Fitting an antibody to an acidic surface on a DUF6894 protein

A surface that mixes carboxylates with nonpolar side chains poses a problem for any binder, because covering the nonpolar groups can also strip water from the charged ones beside them. The target here, a DUF6894 domain-containing protein from Sphingomonadaceae, presented such a surface across a helix, several strands and a loop.

The target sequence was: MGRYFFHLRDHTDEMLDPDGVELSGIVEACSVALEAARDTLSHDMKNGVLDLRYRIDVEHAVAGLVHSLPFKQAFSVIELD

The starting binder was an antibody Fv: VH: EVQLVQSGAEVKKPGSSVKVSCKASGGIFSDYSISWVRQAPGQGLEWMGVIYPLYGTTNYAQKFQGRVTITADESTSTAYMELSSLRSEDTAVYYCARSLTGTIEPPYWGQGTLVTVSS VL: NFMLTQPHSVSESPGKTVTISCTRSSGYGYIPSVQWYQQRPGSAPTTVIYENSKRPSGVPDRFSGSIDSSSNSASLTISGLKTEDEADYYCQSREIIRNIEVFGGGTKLTVL

The predicted pose of the binder on its target:
């Protein structure tokens, strides 16, 4: 239980989540991060871009950073060859 | 008690701009986010954007990007929404809504401001 | 496009229970934070549920909210339905990374 914040970061810049969301725990927070990454990537893909520079850092209000999800880890690539 | 009081109704011509105010009372003004939401006659609620006075940041719906400006004046506890290049489709009731940043508190709504765009 | 879909209208008799759905209609959506607003004709919206299931002070406990992650949906349930509950109801959530608020299309509740 607690409030989790979902920050967008790359090497130099960040866009902080000012509000956070109340979630049941880390399992739910990881699912939210995964969905948020996939939503962002889907939007970029509609514009012909796959921008993998970012990660989502999940911060618990009390415990601090509890999860980090690089965008490249939000999906799998299936190719011939 | 948290209260949001908005400026009065306005009648505007196409191509002009409107600036609606939202005066807040209760709590520390900079602790709250302020969103602007409009509702055309007989239609649903449409989000326009938000300001976070503490951080000095704004975020706008893509539909309004370039036409909307949301500002806040902490000294008067007042937020403003300015919409430019008005069209008849912008006729709507404009609401401000306020919630406490980073905590669990329900949003509170202003009474609404009718903006009518007509020749 | 993050979208929230609600039934256009629902109706039920006084004393009964009604449930209004709110479904994320695009993407592989989790709905992490859902608010529900009540709007009576000619009035501003008021909050009846926030953060999925919490009631503001003064909102009767016959209003309840829930989330179903498996169907990417939220529900507002009103039990012991009263004629005063006749209103439009909107769900609202936030797209976390882009920090965009999204409203459902609204549901007109009629109490027969």
């Amino acid at each position: 239980m607690g409030r989790y914040f979902f920050h967008l970061r790359d090497h130099t810049d960040e866009m902080l989540d000012p509000d956070g969301v109340e979630l049941s725990g880390i399992v739910e927070a990881c699912s939210v991060a995964l969905e948020a990454a996939r939503d962002t990537l889907s939007h970029d893909m509609k514009n012909g871009v796959l921008d993998l520079r970012y990660r989502i850092d999940v911060e618990h209000a009390v415990a601090g950073l509890v999860h980090s999800l690089p965008f490249k880890q939000a999906f799998s690539v299936i190719e011939l060859d | 008690e948290v209260q949001l009081v908005q400026s009065g109704a306005e009648v505007k011509k196409p191509g002009s701009s409107v600036k609606v105010s939202c005066k807040a009372s209760g709590g520390i003004f900079s602790d709250y986010s302020i969103s602007w939401v409009r509702q055309a006659p007989g239609q649903g609620l449409e989000w326009m954007g938000v300001i976070y006075p503490l951080y000095g940041t704004t975020n706008y719906a893509q539909k309004f990007q370039g036409r909307v400006t949301i500002t806040a004046d902490e000294s008067t506890s007042t937020a403003y929404m300015e919409l430019s290049s008005l069209r008849s489709e912008d006729t709507a009731v404009y609401y401000c809504a306020r919630s406490l940043t980073g905590t669990i508190e329900p949003p509170y709504w202003g009474q609404g401001t009718l903006v009518t765009v007509s020749s | 496009n993050f979208m929230l879909t609600q039934p256009h209208s629902v109706s039920e008799s006084p004393g009964k229970t009604v449930t209004i759905s709110c479904t994320r209609s695009s993407g592989y959506g989790y709905i992490p934070s859902v608010q529900w607003y009540q709007q009576r004709p000619g009035s501003a919206p008021t909050t009846v549920i926030y953060e999925n299931s919490k009631r503001p002070s003064g909102v009767p406990d016959r209003f309840s909210g829930s989330i179903d992650s498996s169907s990417n949906s939220a529900s507002l349930t009103i039990s012991g339905l009263k004629t005063e509950d006749e209103a439009d109801y909107y769900c609202q959530s936030r797209e976390i990374i882009r920090n965009i608020e999204v409203f459902g299309g609204g549901t007109k509740l009629t109490v027969l």

All structures were computed, and every effect on binding was judged from a structure prediction model's assessment of the interface, not measured. Heavy- and light-chain residues carry the prefixes H: and L:, and target residues carry none. Numbering is sequential along each chain. Each variant was compared with its parent, the best design up to that point.

In the starting model, H:Y52, H:Y55 and H:T101 gathered around P18 in the target loop, while L:R94 paired with D17. L:Y30 lay along the helix, and L:I96 and L:I97 met nonpolar side chains. Salt bridges also joined L:R24 to D39 and L:E51 to R3.

For the binder carrying L:G27N/L:I97E, predicted association was strongly disfavored relative to the parent. L:G27 in CDR-L1 had made no consistent contact, whereas L:I97 in CDR-L3 had nestled against L8, A36 and I56. The variant could not be placed reliably on the target. A carboxylate among nonpolar groups was a plausible cause, although the loss of glycine could also have contributed.

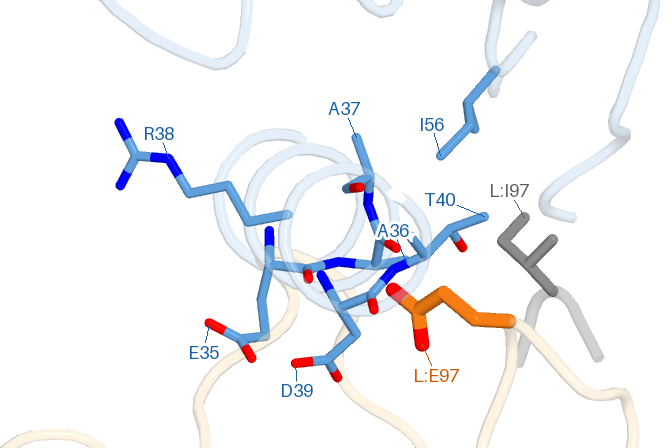
L:I97E is laid onto the parent's pose near A36 and I56, with the old side chain gray, the new one orange and target residues blue. Dashes in these pictures mark polar contacts in a single prediction; the description keeps to bonds found in a majority of the models.

When L:Y28S was put into the binder, predicted affinity rose. The CDR-L1 tyrosine had only grazed E35 and D39 on the helix, while serine sat against E35 and hydrogen-bonded to it. In this background, a small polar residue appeared to approach the helix more easily. This variant became the parent.

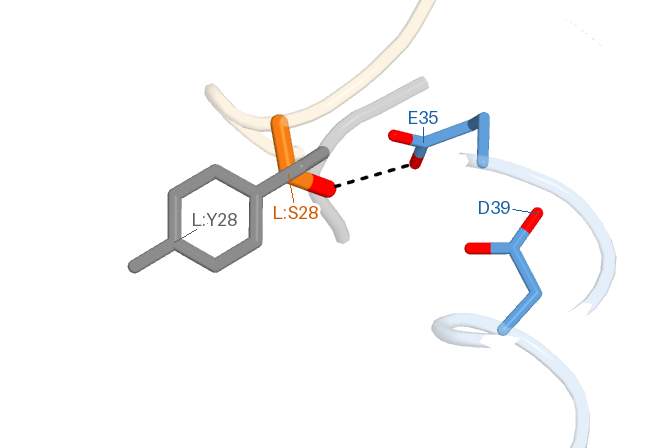
L:Y28S is shown beside E35 and D39.

Introducing L:Y30K/L:R94K gave looser predicted binding. L:Y30 had rested against L23, E28 and V32 and hydrogen-bonded to E28, but lysine offered only a backbone hydrogen bond to E35. L:R94 had formed a salt bridge with D17 and a hydrogen bond to the G20 backbone, and its replacement paired with D19 instead. Either mutation could have been responsible on this evidence, and neither was kept.

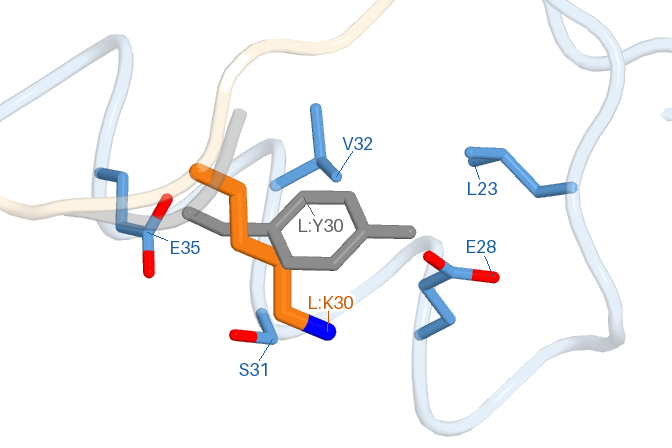
L:Y30K is shown with L23, E28, V32 and E35.

The H:T103G/H:I104K variant had modelled binding on par with that of the parent, which was retained. In CDR-H3, glycine brushed R3 and D19 much as threonine had. Lysine gave up the contact of H:I104 with E22, and H:Y52 no longer packed against D19, suggesting that these contacts contributed little.

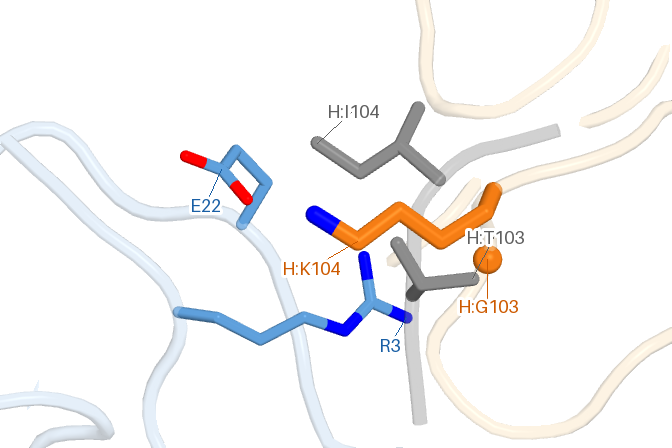
H:T103G/H:I104K is shown near R3 and E22.

With L:R94K alone, predicted binding was essentially unaffected, and the parent stayed. Lysine again exchanged the bonds to D17 and G20 for a salt bridge with D19, so either cation seemed to suit this acidic loop. By inference, L:Y30K had been the main liability in the earlier pair.

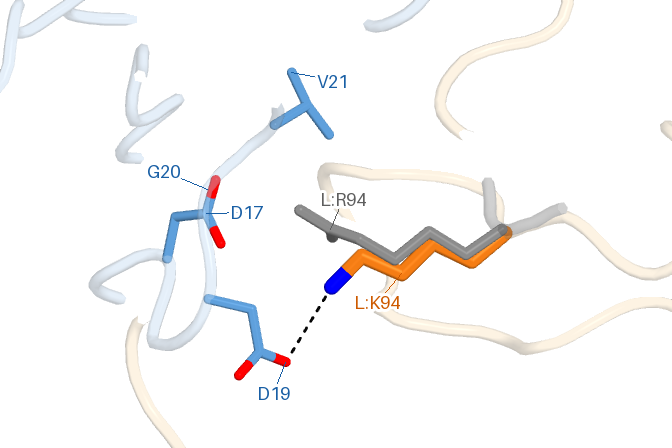
L:R94K is shown with D17, D19, G20 and V21.

Following L:E101Y, the binder was predicted to hold the target more tightly. The CDR-L3 glutamate had lacked a stable partner, whereas tyrosine hydrogen-bonded to D19. Packing was also gained between L:Y30 and E35 and between L:I97 and A36. Because the mutation removed a negative charge near an acidic loop, the benefit need not have come from the new bond. This variant became the parent.

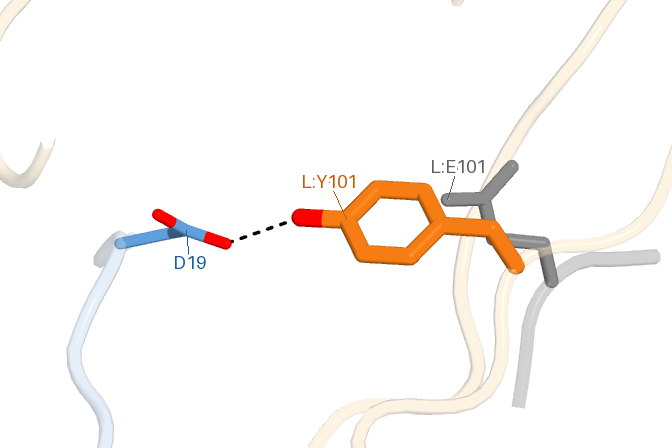
L:E101Y is shown beside D19.

For the binder carrying H:T103G, computed association was on par with the parent's. Threonine had lightly touched R3, and glycine lightly touched R3 and D19. The backbone of neighboring H:G102 gained a hydrogen bond to R3, while H:I104 lost its packing against E22 and L:Y30 its packing against E35. With no net advantage, the mutation was left out.

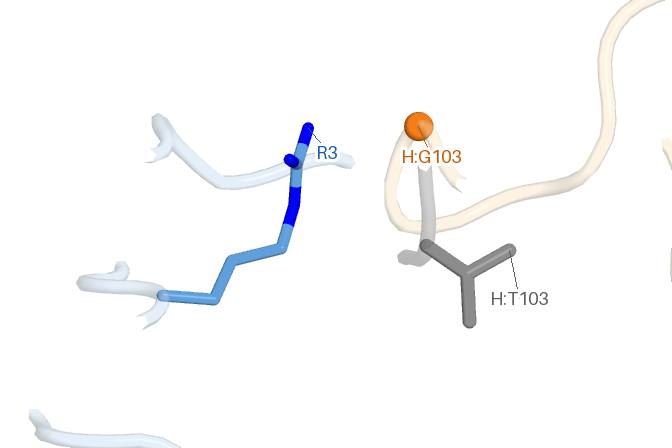
H:T103G is shown near R3, with the parent laid onto the variant's pose.

When L:I97W was put into the binder, predicted affinity fell. Isoleucine had contacted L8, A36 and I56. Tryptophan kept L8 and A36 but met T40 in place of I56, and L:I96 picked up a contact with V32. The indole was probably too large to sit where isoleucine had, implying that shape mattered along with nonpolar character. Isoleucine was retained.

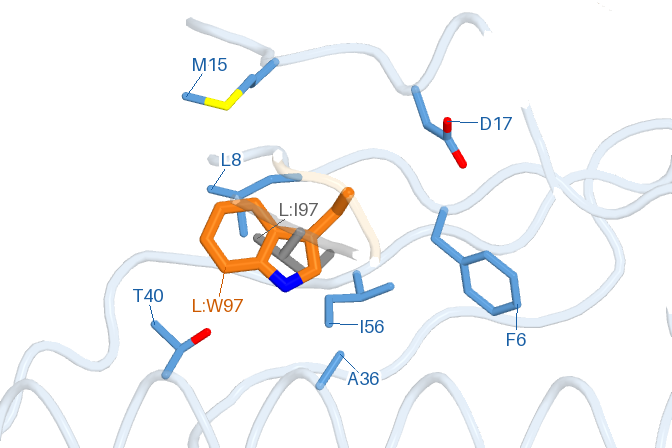
L:I97W is shown among F6, L8, A36, T40 and I56.

Introducing L:Y30E/L:I97A led to looser modelled binding, and the pair was set aside. Glutamate lost the tyrosine's packing against V32 and the E35 side chain and brought a negative charge close to E28, although its backbone hydrogen-bonded to E35. Alanine still touched A36 but fell short of L8 and I56. Both changes looked chemically unfavorable, and their shares of the loss could not be separated.

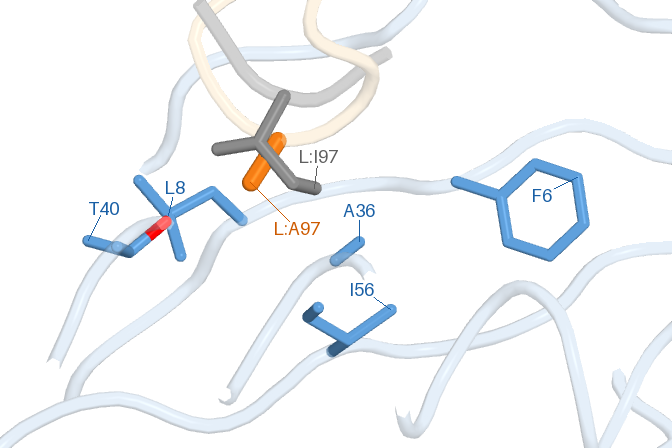
L:I97A is shown with L8, A36 and I56.

The L:Y101W variant was predicted to bind about as well as the parent, so tyrosine stayed. Tryptophan lost the hydrogen bond to D19 and made no lasting contact of its own. The earlier gain at this position therefore probably owed more to replacing glutamate with a neutral aromatic residue than to that bond.

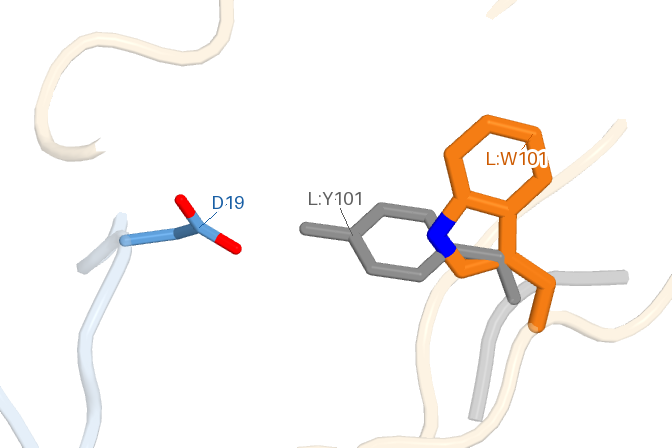
L:Y101W is shown beside D19.

With H:Y52W/L:E95K, predicted binding suffered. In CDR-H2, tryptophan preserved the tyrosine's contact with P18 and a hydrogen bond to D19, but no longer packed against D19. In CDR-L3, lysine formed a salt bridge with D39 where glutamate had had no regular partner. Elsewhere, packing was lost between H:I104 and E22 and between L:Y30 and E35. A new salt bridge thus did not ensure a better interface. Neither mutation could be blamed alone, and both were dropped.

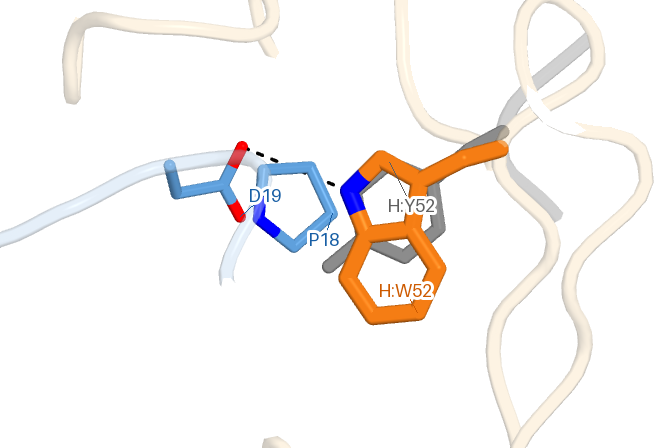
H:Y52W is shown with P18 and D19.

Following the reversion L:S28Y, the binder was expected to bind about as tightly as the parent. Serine had by now been lying against E35, with a backbone hydrogen bond to D39. Tyrosine only skimmed both, and L:Y30 lost its packing against E35. The contacts did not explain why serine's earlier advantage had faded in this background. Serine was kept.

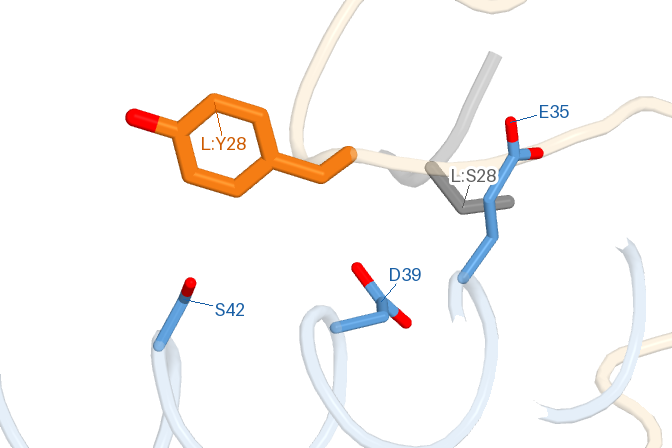
L:S28Y is shown near E35, D39 and S42.

For the binder carrying L:P32V, predicted association was favored over that of the parent. The CDR-L1 proline had scarcely reached V21 on a target strand, whereas valine packed against it. L:N99 also gained contact with P18, although the salt bridge between L:R24 and D39 was lost. Better nonpolar contact, perhaps helped by a less constrained backbone, seemed to outweigh that loss. This variant became the parent.

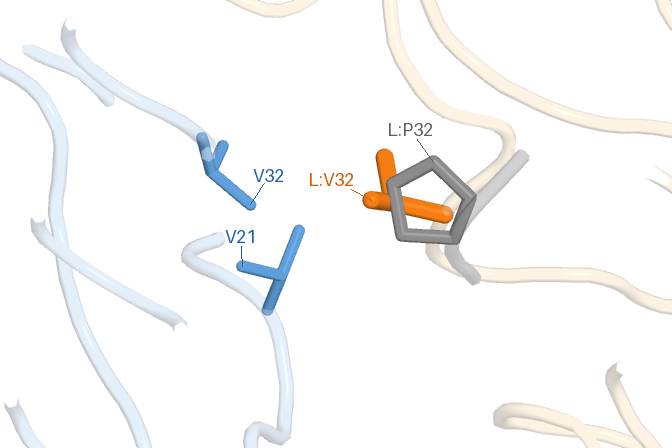
L:P32V is shown with the target's V21 and V32.

When L:S33G/L:E51R was put into the binder, predicted affinity rose. Glycine, like serine, made only slight contact with V21. In CDR-L2, L:E51 had paired with R3 while lying against E22. Arginine packed against both and paired with E22, at the price of a like charge near R3. L:N52 gained a hydrogen bond to the E22 backbone, and H:G102 and H:T103 engaged D19, while L:I97 lost contact with A36. The charge reversal may have suited E22, and glycine may have let the loops settle, but neither was tested alone. Both were carried forward.

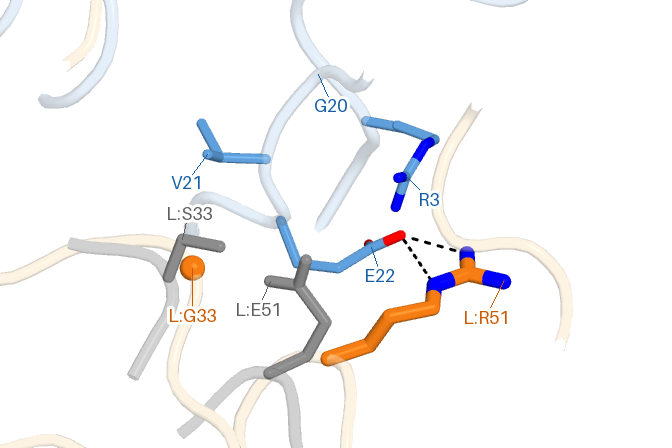
L:S33G/L:E51R is shown with R3, V21 and E22.

Introducing H:T101Y/L:R94N gave far looser predicted binding, and the parent stood. H:T101 had rested on P18, and L:R94 had engaged D17, G20 and V21. No dependable arrangement of the complex emerged for the variant. Asparagine lacked the charge and reach shared by arginine and lysine, and tyrosine may have crowded P18, but either explanation remained an inference.

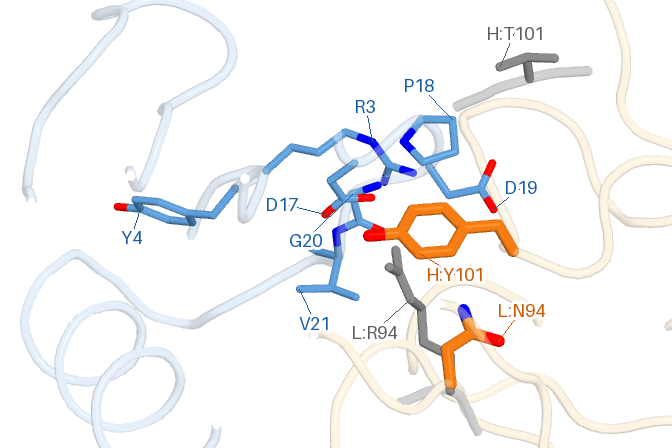
H:T101Y/L:R94N is laid onto the parent's pose near D17, P18, G20 and V21.

The L:I96L variant had computed binding on par with that of the parent and was not adopted. Isoleucine had contacted F6 and V21, while leucine kept only F6. This CDR-L3 position apparently tolerated a change in branching within an aliphatic side chain of the same size.

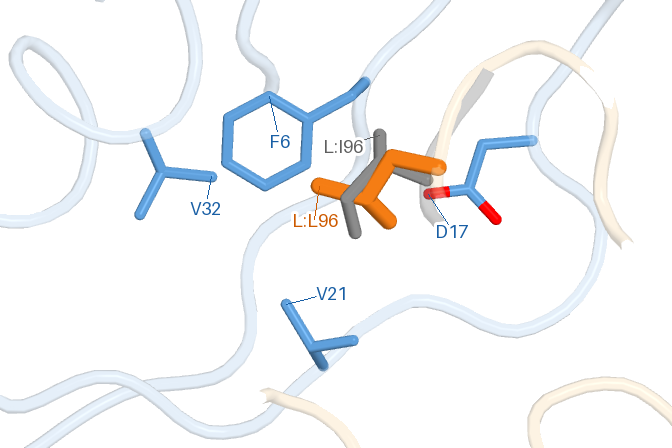
L:I96L is shown with F6 and V21.

With H:T103Y, predicted binding was little affected, and threonine was retained. Tyrosine kept the packing against D19 but lost the hydrogen bond to R3, and the backbone bond between H:G102 and P18 also disappeared. Together with the glycine variants, this suggested a position that asked little of its side chain.

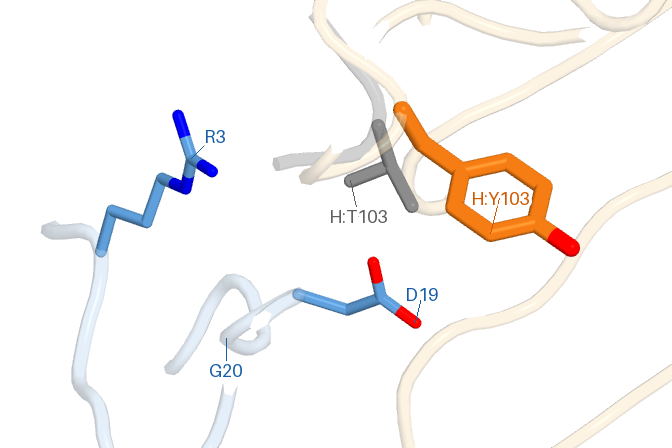
H:T103Y is shown near R3, D19 and G20.

The best design overall carried L:Y28S/L:P32V/L:S33G/L:E51R/L:E101Y. Its interface was modelled with confidence, and its predicted binding was far better than that of the starting Fv.

Its sequence was: VH: EVQLVQSGAEVKKPGSSVKVSCKASGGIFSDYSISWVRQAPGQGLEWMGVIYPLYGTTNYAQKFQGRVTITADESTSTAYMELSSLRSEDTAVYYCARSLTGTIEPPYWGQGTLVTVSS VL: NFMLTQPHSVSESPGKTVTISCTRSSGSGYIVGVQWYQQRPGSAPTTVIYRNSKRPSGVPDRFSGSIDSSSNSASLTISGLKTEDEADYYCQSREIIRNIYVFGGGTKLTVL

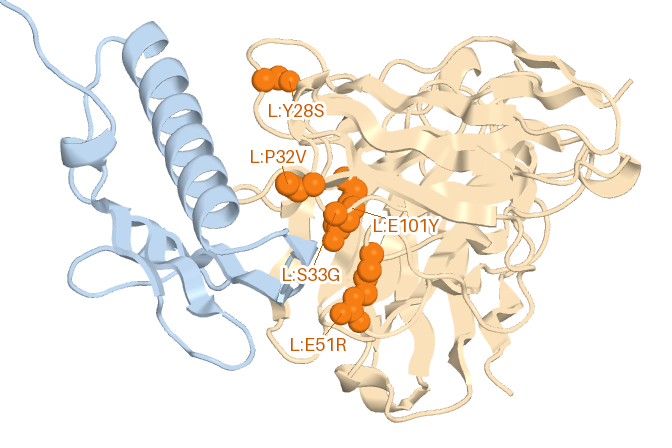
The whole final complex is shown with the target pale blue, the binder pale orange and the side chains that differ from the start as orange spheres.

Taken together, the predictions favored a binder that covered the target's nonpolar patches with well-fitted light-chain residues: isoleucine at L:97 against F6, L8 and I56, isoleucine or leucine at L:96 against F6, valine at L:32 against V21, and tyrosine at L:30 along the helix. Around these, they favored a long cation at L:94 for the acidic loop, a neutral aromatic residue over glutamate at L:101, and arginine at L:51 facing E22 in combination with glycine at L:33. H:Y52, H:Y55 and H:T101 remained around P18. H:103 was permissive, and serine's advantage at L:28 depended on the background.

The predictions argued against tryptophan at L:97. Less certainly, because the mutations came in pairs, they also argued against a charged or very small residue there, either charge at L:30, loss of the cation at L:94, and larger residues at H:52 or H:101. Nonpolar fit and the placement of charge appeared to be better guides than the addition of any one hydrogen bond or salt bridge.